Researcher: The target is an HTH arsR-type domain-containing protein from Actinomycetes: MPEVFHADPKDVTLPTILAALSDPLRLSIVSFLANHGESECNAIYQGVGTSKTNASHHFRILREAGLIRRHHEGQKQTARLRRDEVDEYFPHLLDAVLANAVPSVEPSGSEEP

The starting antibody Fv is: VH: QVQLQESGPGLVKPSETLSLTCTVSGFSVEFGSLHWVRQAPGKGLEWLGVIGRRGTAHYNTPFTSRLTISVDTSKNQFSLKLSSVTAADTAVYYCARSLDTYFEHWGQGTLVTVSS VL: EIVLTQSPDFQSVTPKEKVTITCRASQSVSDDLHWYQQKPDQSPKLLIKHASTLQSGIPSRFSGSGSGTDFTLTINSLEAEDAATYYCQQGRDGPVTFGQGTKLEIK

Modelled complex:
Amino acid sequence: MPEVFHADPKDVTLPTILAALSDPLRLSIVSFLANHGESECNAIYQGVGTSKTNASHHFRILREAGLIRRHHEGQKQTARLRRDEVDEYFPHLLDAVLANAVPSVEPSGSEEP
Amino acid sequence: QVQLQESGPGLVKPSETLSLTCTVSGFSVEFGSLHWVRQAPGKGLEWLGVIGRRGTAHYNTPFTSRLTISVDTSKNQFSLKLSSVTAADTAVYYCARSLDTYFEHWGQGTLVTVSS
Amino acid sequence: EIVLTQSPDFQSVTPKEKVTITCRASQSVSDDLHWYQQKPDQSPKLLIKHASTLQSGIPSRFSGSGSGTDFTLTINSLEAEDAATYYCQQGRDGPVTFGQGTKLEIK
């Protein structure tokens, strides 16, 4: 019910983004979203091999670093990578990080309807 | 710093193709989503479509058969073509950019009149 | 297609009074509901993003609230320069849609 805090990527510093990306699980979450697009949080937990409880801490760090945004859709929650905003303020950063990250889950055959 | 500016003919004959170009500066057309929105005189805002960073376009349902949005990265421009126009297509046409789901940057708008 | 219905369509308001404009979505848009101000012969100007976040450079007398389907734009202590048409916009699902607009005039 309460709105969660999302940092504006315009106001985020490079050390903050790098710190958020320095964790293996957070790298996996970002890589998952880059490959699958906006996803239900439960699909993310399964795809990166974590629990909802453990993921909550990591999602907060990613939101506060301006990397993801979360949405409520009734009972379910989704998250998406704020790719275009991060690319605007930190050109090429996500490309470099993702090119060196190990994919956690192979994307399914179709991404969008 | 970020600027968008529409250009194209202000008068188009019925049944012909309306063609507009948006020239952008302060950012590359390769980043973000690029939209066309129009407003008939005295009316509200109507979203026409978008082209994303990978060149994939999505169009509002009434326009799927008549509308093409394309990008020219070498000129830092994107364009709209609307075929088979009628008087109902008379409007101010805006280009706009989104990095999220809202439009922070808009062009000044250009009036296009469809009249014989 | 998500239909956004604004209320009222038109309002004439005394300066320094509080104005409330509502926007109702035909289905949930989460917090992807945004508000714009448009003055005659000008482009729309973003006021509020994600239901309640004030855009940089917008006076603090503007505020927004809501989530899901019911949203409100509030102008505390209206000023003469606030005479304009106001639009809500969703970017959550399907084609982007706008409300029909609320025209605000100063008495």

What is the site like?

Modeller: It combines an acidic helix, carrying Asp84, Glu85, Asp87 and Glu88, with strands presenting Arg69, His71 and Arg80. Antibody residues are marked HC or LC for heavy or light chain and numbered sequentially along each; unmarked residues are the target's. Nothing here is measured: every structure and effect on binding is a model's prediction.

Researcher: Suppose someone swaps in HC p.Ser33Thr + HC p.Thr101Leu. Is that an upgrade for binding?

Modeller: No, the prediction is more of a wash. HC Thr33 hydrogen-bonds to Asp84, which the serine only grazes, while HC Leu101 gives up a faint contact with Arg80. HC Tyr102 replaces HC Leu99 against Glu85 and hydrogen-bonds to it, but HC Glu104 comes near the like-charged Glu88, perhaps offsetting the gains. The starting design stays.

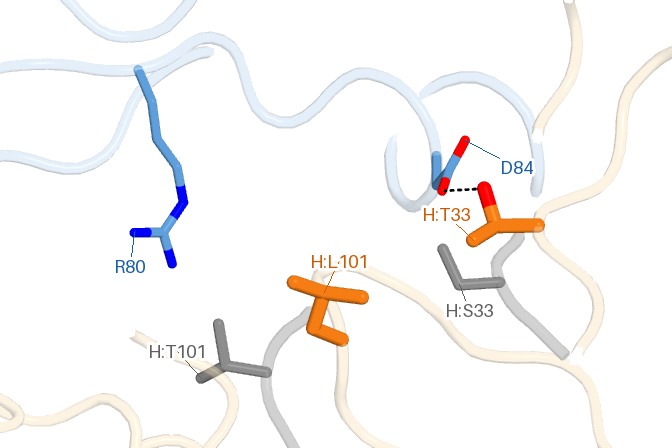
HC p.Ser33Thr + HC p.Thr101Leu beside Arg80 and Asp84, with old side chains gray, new ones orange and target residues blue. Dashes in these pictures mark polar contacts in a single prediction; the discussion ignores those that don't recur across predictions.

Researcher: After HC p.Leu99Lys + HC p.Asp100Thr, does binding go down?

Modeller: Yes, predicted binding falls sharply, so neither is kept. In the starting CDR-H3, HC Leu99 rests against Asp84, Glu85 and Glu88, and HC Asp100 forms a salt bridge with Arg80. The candidate cannot be placed reliably, so its contacts are unknown. Losing that packing or that charge pair could be responsible.

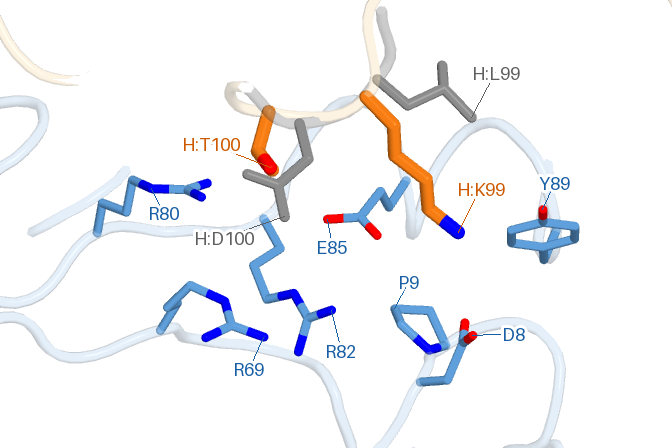
HC p.Leu99Lys + HC p.Asp100Thr overlaid on the earlier pose, near Arg80, Arg82 and Glu85.

Researcher: Is the HC p.Ser33Thr + LC p.His50Tyr candidate a weaker or stronger partner?

Modeller: Much weaker, the model suggests, and it is set aside. Originally LC His50 lies against Arg69 and HC Ser33 brushes Asp84. With no trustworthy pose for the new side chains, the contacts do not explain the drop.

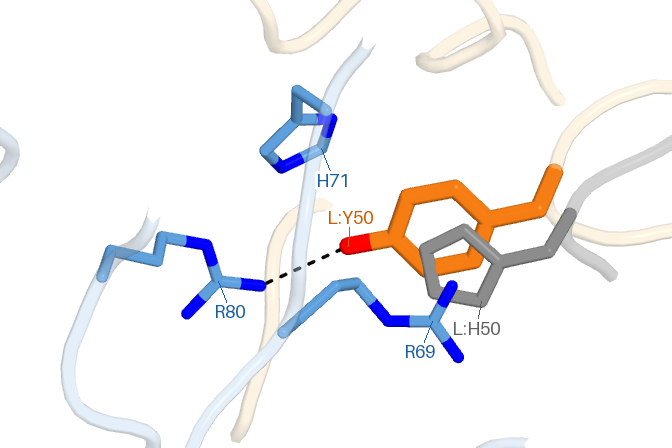
LC p.His50Tyr with Arg69, His71 and Arg80.

Researcher: Would HC p.Tyr102Phe + LC p.Asp32Tyr + LC p.His50Tyr be an upgrade?

Modeller: No, a large predicted downgrade, with no dependable pose. In the starting design, which stays, HC Tyr102 skims Glu85, LC Asp32 skims His71 and LC His50 meets Arg69. The candidate removes a hydroxyl near an acid and puts more bulk and less negative charge by the basic strands. Any of these might matter.

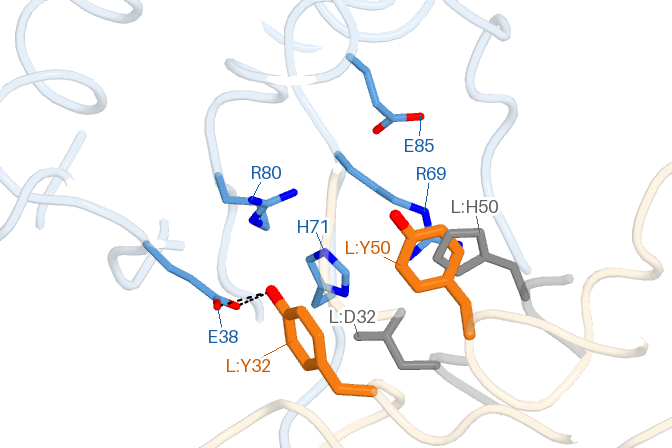
LC p.Asp32Tyr + LC p.His50Tyr with Arg69, His71, Arg80 and Glu85.

Researcher: With HC p.Asp100Phe + LC p.Asp31Asn + LC p.Asp32Ser, does binding drop?

Modeller: Yes, steeply in the prediction, and the candidate is discarded. Three carboxylates disappear: HC Asp100 pairs with Arg80, LC Asp31 pairs with Arg69 and hydrogen-bonds to His71, and LC Asp32 lightly touches His71. The new arrangement is uncertain, but neutral replacements plausibly suit those arginines less well.

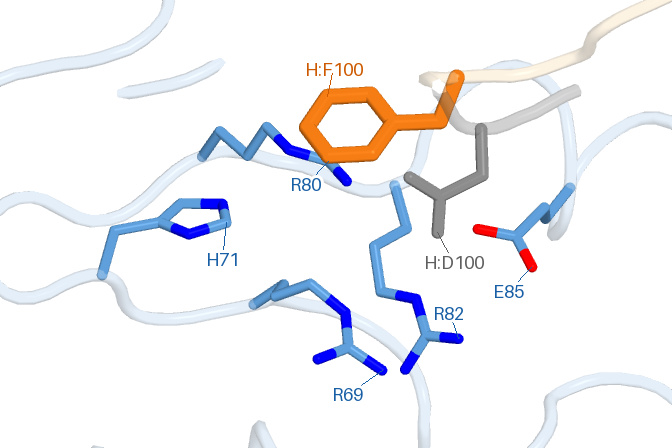
HC p.Asp100Phe overlaid on the earlier pose, near Arg69, Arg80 and Glu85.

Researcher: Does HC p.Thr101Leu + LC p.His50Tyr make a weaker or stronger partner?

Modeller: Far weaker, as computed, so the starting design remains. What becomes of the slight HC Thr101 contact with Arg80, or the LC His50 packing against Arg69, is unresolved. LC Tyr50 recurs in these poor candidates, but always in company, so its own effect is unclear.

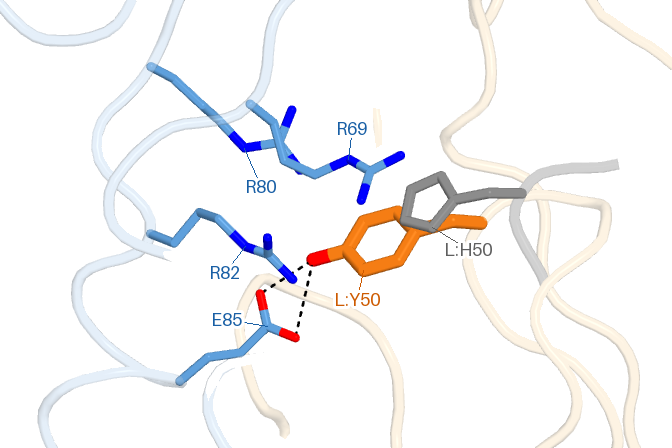
LC p.His50Tyr with Arg69, Arg80, Arg82 and Glu85.

Researcher: Suppose the substitutions are HC p.Arg53His + LC p.Asp31Asn. Is that an upgrade?

Modeller: No, the model gives a severe downgrade and no reliable placement, and neither is kept. HC Arg53 in CDR-H2 forms salt bridges with Asp84 and Asp87, as LC Asp31 does with Arg69. Histidine is shorter and mostly uncharged, and asparagine is neutral, so charge pairing probably suffers on both sides of the site.

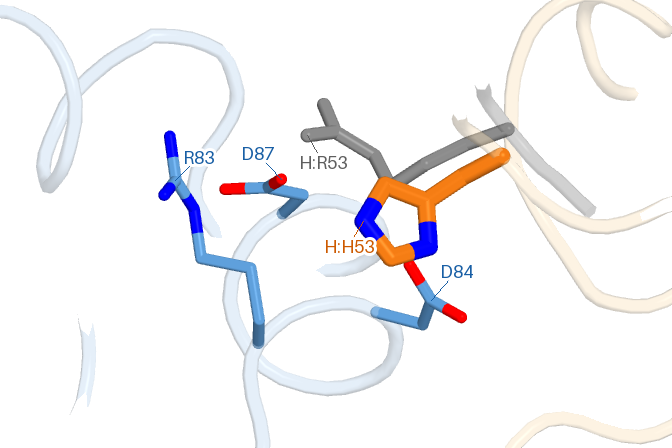
HC p.Arg53His overlaid on the earlier pose, near Arg83, Asp84 and Asp87.

Researcher: After HC p.Glu104Ala + LC p.His50Tyr + LC p.Asp93Asn, does binding go down?

Modeller: No, predicted binding goes up instead, and this becomes the best design so far. LC Tyr50 in CDR-L2 keeps the packing against Arg69 and adds a hydrogen bond to Glu85. HC Ser33 now hydrogen-bonds to Asp84, and HC Tyr102 bonds to Glu85, taking over the packing there from HC Leu99.

Neither HC position 104 nor LC position 93 has a steady contact before or after, though shedding two acids may ease repulsion from the acidic helix. The tyrosine's value seems to depend on its companions.

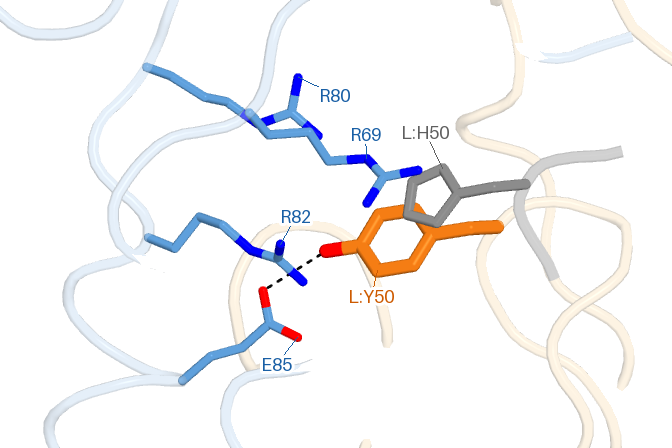
LC p.His50Tyr among Arg69, Arg80, Arg82 and Glu85.

Researcher: On that new background, is HC p.Ser98Thr + HC p.Tyr102Gly + LC p.Asp31Thr weaker or stronger?

Modeller: Much weaker, by prediction, and it is not carried forward. Beforehand, HC Ser98 grazes Asp84, HC Tyr102 holds Glu85 and LC Asp31 pairs with Arg69. No credible pose emerges, but glycine has neither ring nor hydroxyl and threonine has no charge, so the last two interactions are likely casualties.

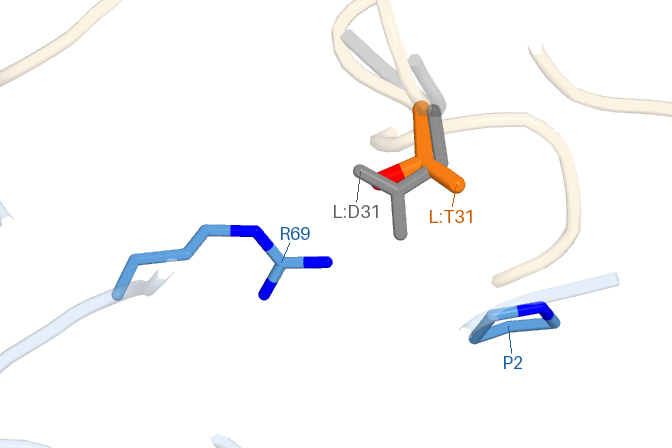
LC p.Asp31Thr overlaid on the earlier pose, near Pro2 and Arg69.

Researcher: Would swapping in HC p.Arg97Asn + HC p.Ser98Arg + LC p.Arg92His be an upgrade?

Modeller: No, a major computed downgrade, also discarded. HC Arg97 forms a salt bridge with Glu88, while LC Arg92 in CDR-L3 pairs with Glu38 and hydrogen-bonds to His71 and Thr78. Their shorter replacements probably cannot do the same, and an arginine at HC position 98, near Asp84, apparently does not compensate. The new contacts cannot be assigned.

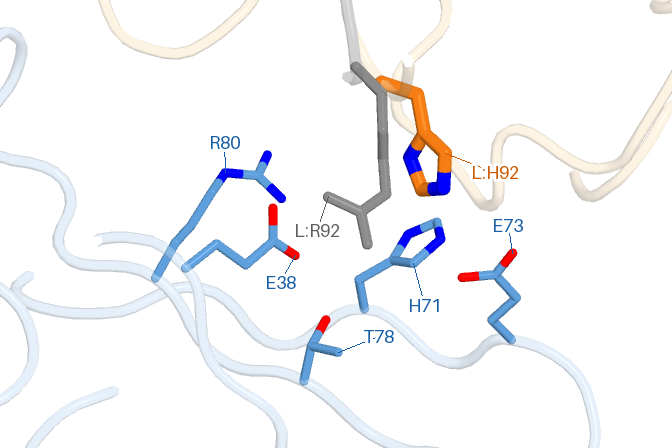
LC p.Arg92His overlaid on the earlier pose, near Glu38, His71, Glu73 and Thr78.

Researcher: Does binding fall after HC p.Asp100Asn + HC p.Thr101Ile + LC p.Asp31Gln?

Modeller: Yes, it is expected to fall a long way, so the best design so far stands. Amides replace the acids paired with Arg80 and Arg69, and isoleucine replaces a threonine that skims Arg80. Without a settled pose, I can only infer that polarity alone may be a poor substitute for charge here.

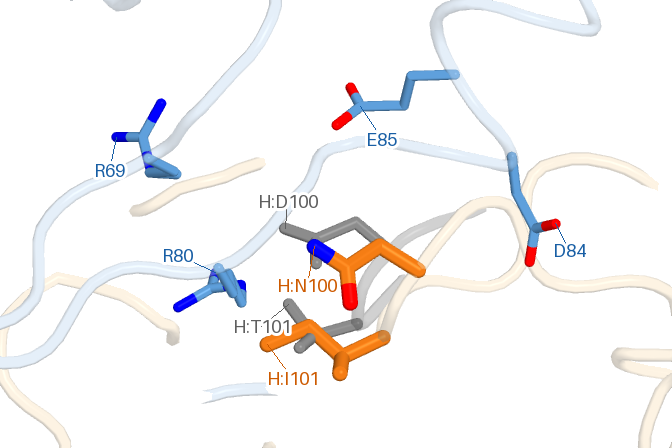
HC p.Asp100Asn + HC p.Thr101Ile overlaid on the earlier pose, near Arg69, Arg80, Asp84 and Glu85.

Researcher: Is HC p.Phe31Ile + HC p.Gly52Lys a weaker or stronger partner?

Modeller: Stronger, the model suggests, and both join the best design so far. HC Phe31 brushes Asp84 and Asp95, and the isoleucine touches Asp84 and Asp87 just as lightly. HC position 52 has no lasting contact either way, though lysine may add longer-range attraction to the target's acids. Elsewhere, HC His105 gains a hydrogen bond to Glu88. Neither substitution can take the credit alone.

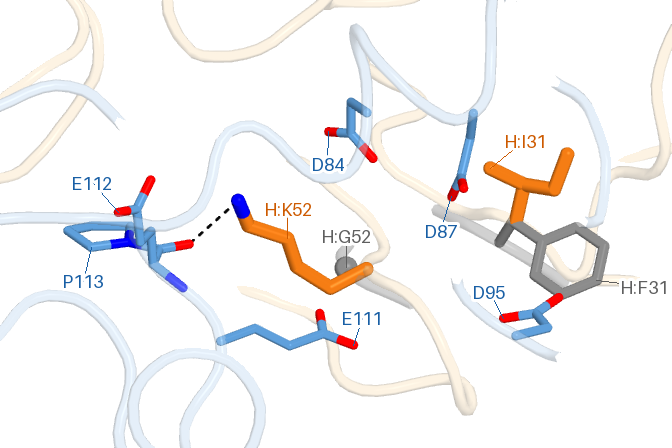
HC p.Phe31Ile + HC p.Gly52Lys with Asp84, Asp87, Asp95, Glu111 and Glu112.

Researcher: Suppose LC p.Lys49Asn + LC p.Arg92Lys goes in. Is that an upgrade?

Modeller: No, it is predicted to be about even, and is not adopted. LC Asn49 loses the framework salt bridge to Asp8. LC Lys92 only grazes Glu38, His71 and Glu73, whereas arginine bridges both acids and bonds to Thr78. LC Ser56 also loses a hydrogen bond to Lys10, while LC Tyr50 gains packing against Glu85. The contacts do not explain why these losses cost so little.

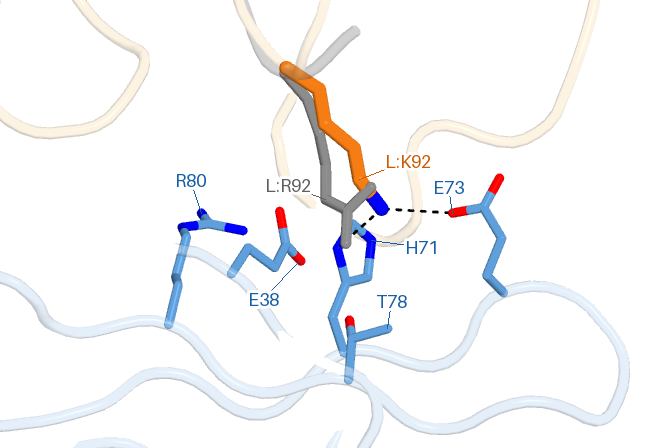
LC p.Arg92Lys with Glu38, His71, Glu73 and Thr78.

Researcher: After HC p.Arg54Glu + LC p.Gly91Asp, does binding go down?

Modeller: No, modelled binding rises, making this the best design so far. Neither position contacts the target steadily, before or after. Elsewhere, HC Asp100 gains a backbone hydrogen bond with Asp84, LC Tyr50 settles against Glu85 and LC Arg92 bonds to His71. HC Ser33 loses its bond to Asp84, and HC Arg53 loses packing with Arg83 and a salt bridge to Asp95. The benefit may be indirect, through a small shift in fit.

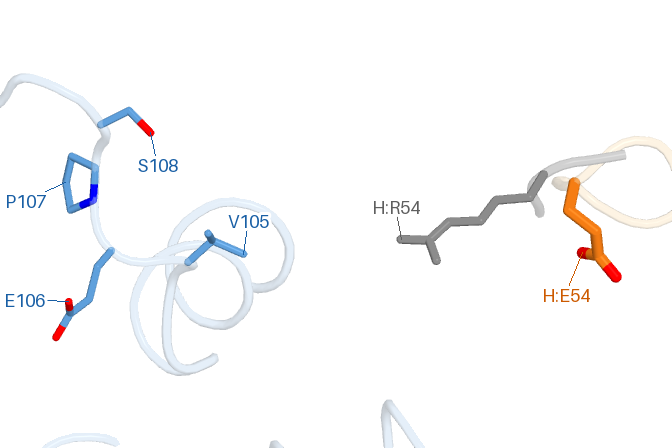
HC p.Arg54Glu with Val105, Glu106, Pro107 and Ser108.

Researcher: Is the LC p.Tyr50Gly + LC p.Ser56Tyr candidate weaker or stronger?

Modeller: Weaker, according to the prediction, so neither stays. LC Gly50 hardly reaches Arg69 and gives up the tyrosine's packing and hydrogen bond with Glu85. LC Tyr56, despite its size, touches Lys10 less than serine does. LC Lys49 gains a salt bridge to Glu85 but approaches the like-charged Arg82. Losing the ring at LC position 50 is a plausible cause, though not an isolated one.

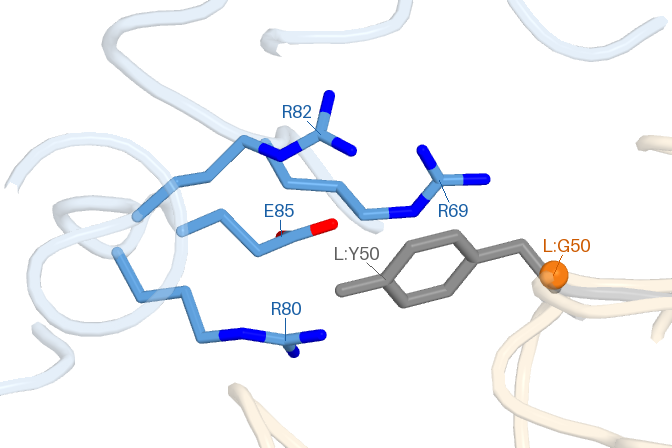
LC p.Tyr50Gly with Arg69, Arg80, Arg82 and Glu85.

Researcher: Would HC p.Ser33Gln + HC p.Thr101Glu + LC p.Asp31Ser be an upgrade?

Modeller: No, computed binding is about level, and the candidate is not kept. Two faint contacts firm up: HC Gln33 hydrogen-bonds to Asp84, and HC Glu101 forms a salt bridge with Arg80. LC Ser31 rests against Glu3, abandoning Arg69 and His71, but LC Asp32 leaves Arg80 to take over both. The acids seem to trade duties, leaving each arginine a partner.

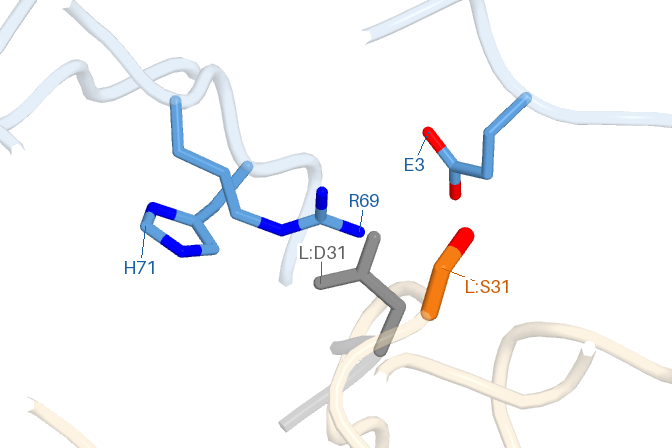
LC p.Asp31Ser with Glu3, Arg69 and His71.

Researcher: Which design is best overall?

Modeller: The one carrying HC p.Phe31Ile + HC p.Gly52Lys + HC p.Arg54Glu + HC p.Glu104Ala + LC p.His50Tyr + LC p.Gly91Asp + LC p.Asp93Asn. It is predicted to be far better than the start, with a confidently modelled interface.

Its sequence is: VH: QVQLQESGPGLVKPSETLSLTCTVSGFSVEIGSLHWVRQAPGKGLEWLGVIKREGTAHYNTPFTSRLTISVDTSKNQFSLKLSSVTAADTAVYYCARSLDTYFAHWGQGTLVTVSS VL: EIVLTQSPDFQSVTPKEKVTITCRASQSVSDDLHWYQQKPDQSPKLLIKYASTLQSGIPSRFSGSGSGTDFTLTINSLEAEDAATYYCQQDRNGPVTFGQGTKLEIK

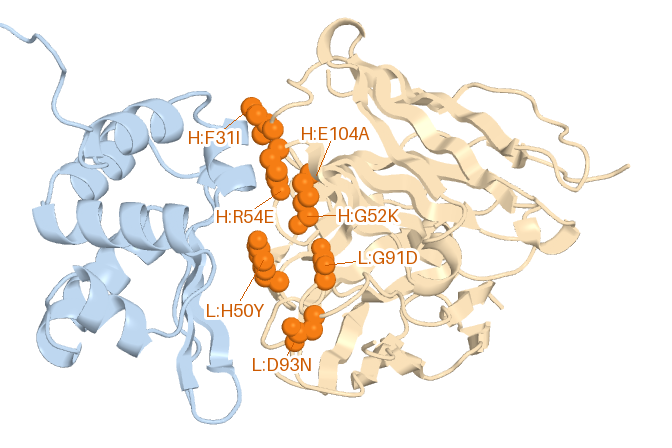
The whole final complex, with the target pale blue, the binder pale orange and side chains that differ from the start as orange spheres.

Researcher: What does this target want from a binder?

Modeller: The predictions favor charges matched to each half of the site: acids at HC Asp100, LC Asp31 and LC Asp32 for Arg80 and Arg69, and HC Arg53 and HC Arg97 for Asp87 and Glu88. HC Ile31 and HC Leu99 supply nonpolar packing along the helix. LC Tyr50 and HC Tyr102 offer rings and hydrogen bonds to Glu85, though the former appears to depend on its background. LC Ser30 and LC Arg92 hydrogen-bond to His71, with lysine tolerated at the latter position.

They argue against replacing the two tyrosines with glycine, removing the arginines that face the helix, or neutralizing the interface acids unless a neighboring acid can take over. Positions without direct contacts also deserve attention, since every improved candidate changes a charge at one. All these substitutions come in groups, so each single-position preference remains an inference.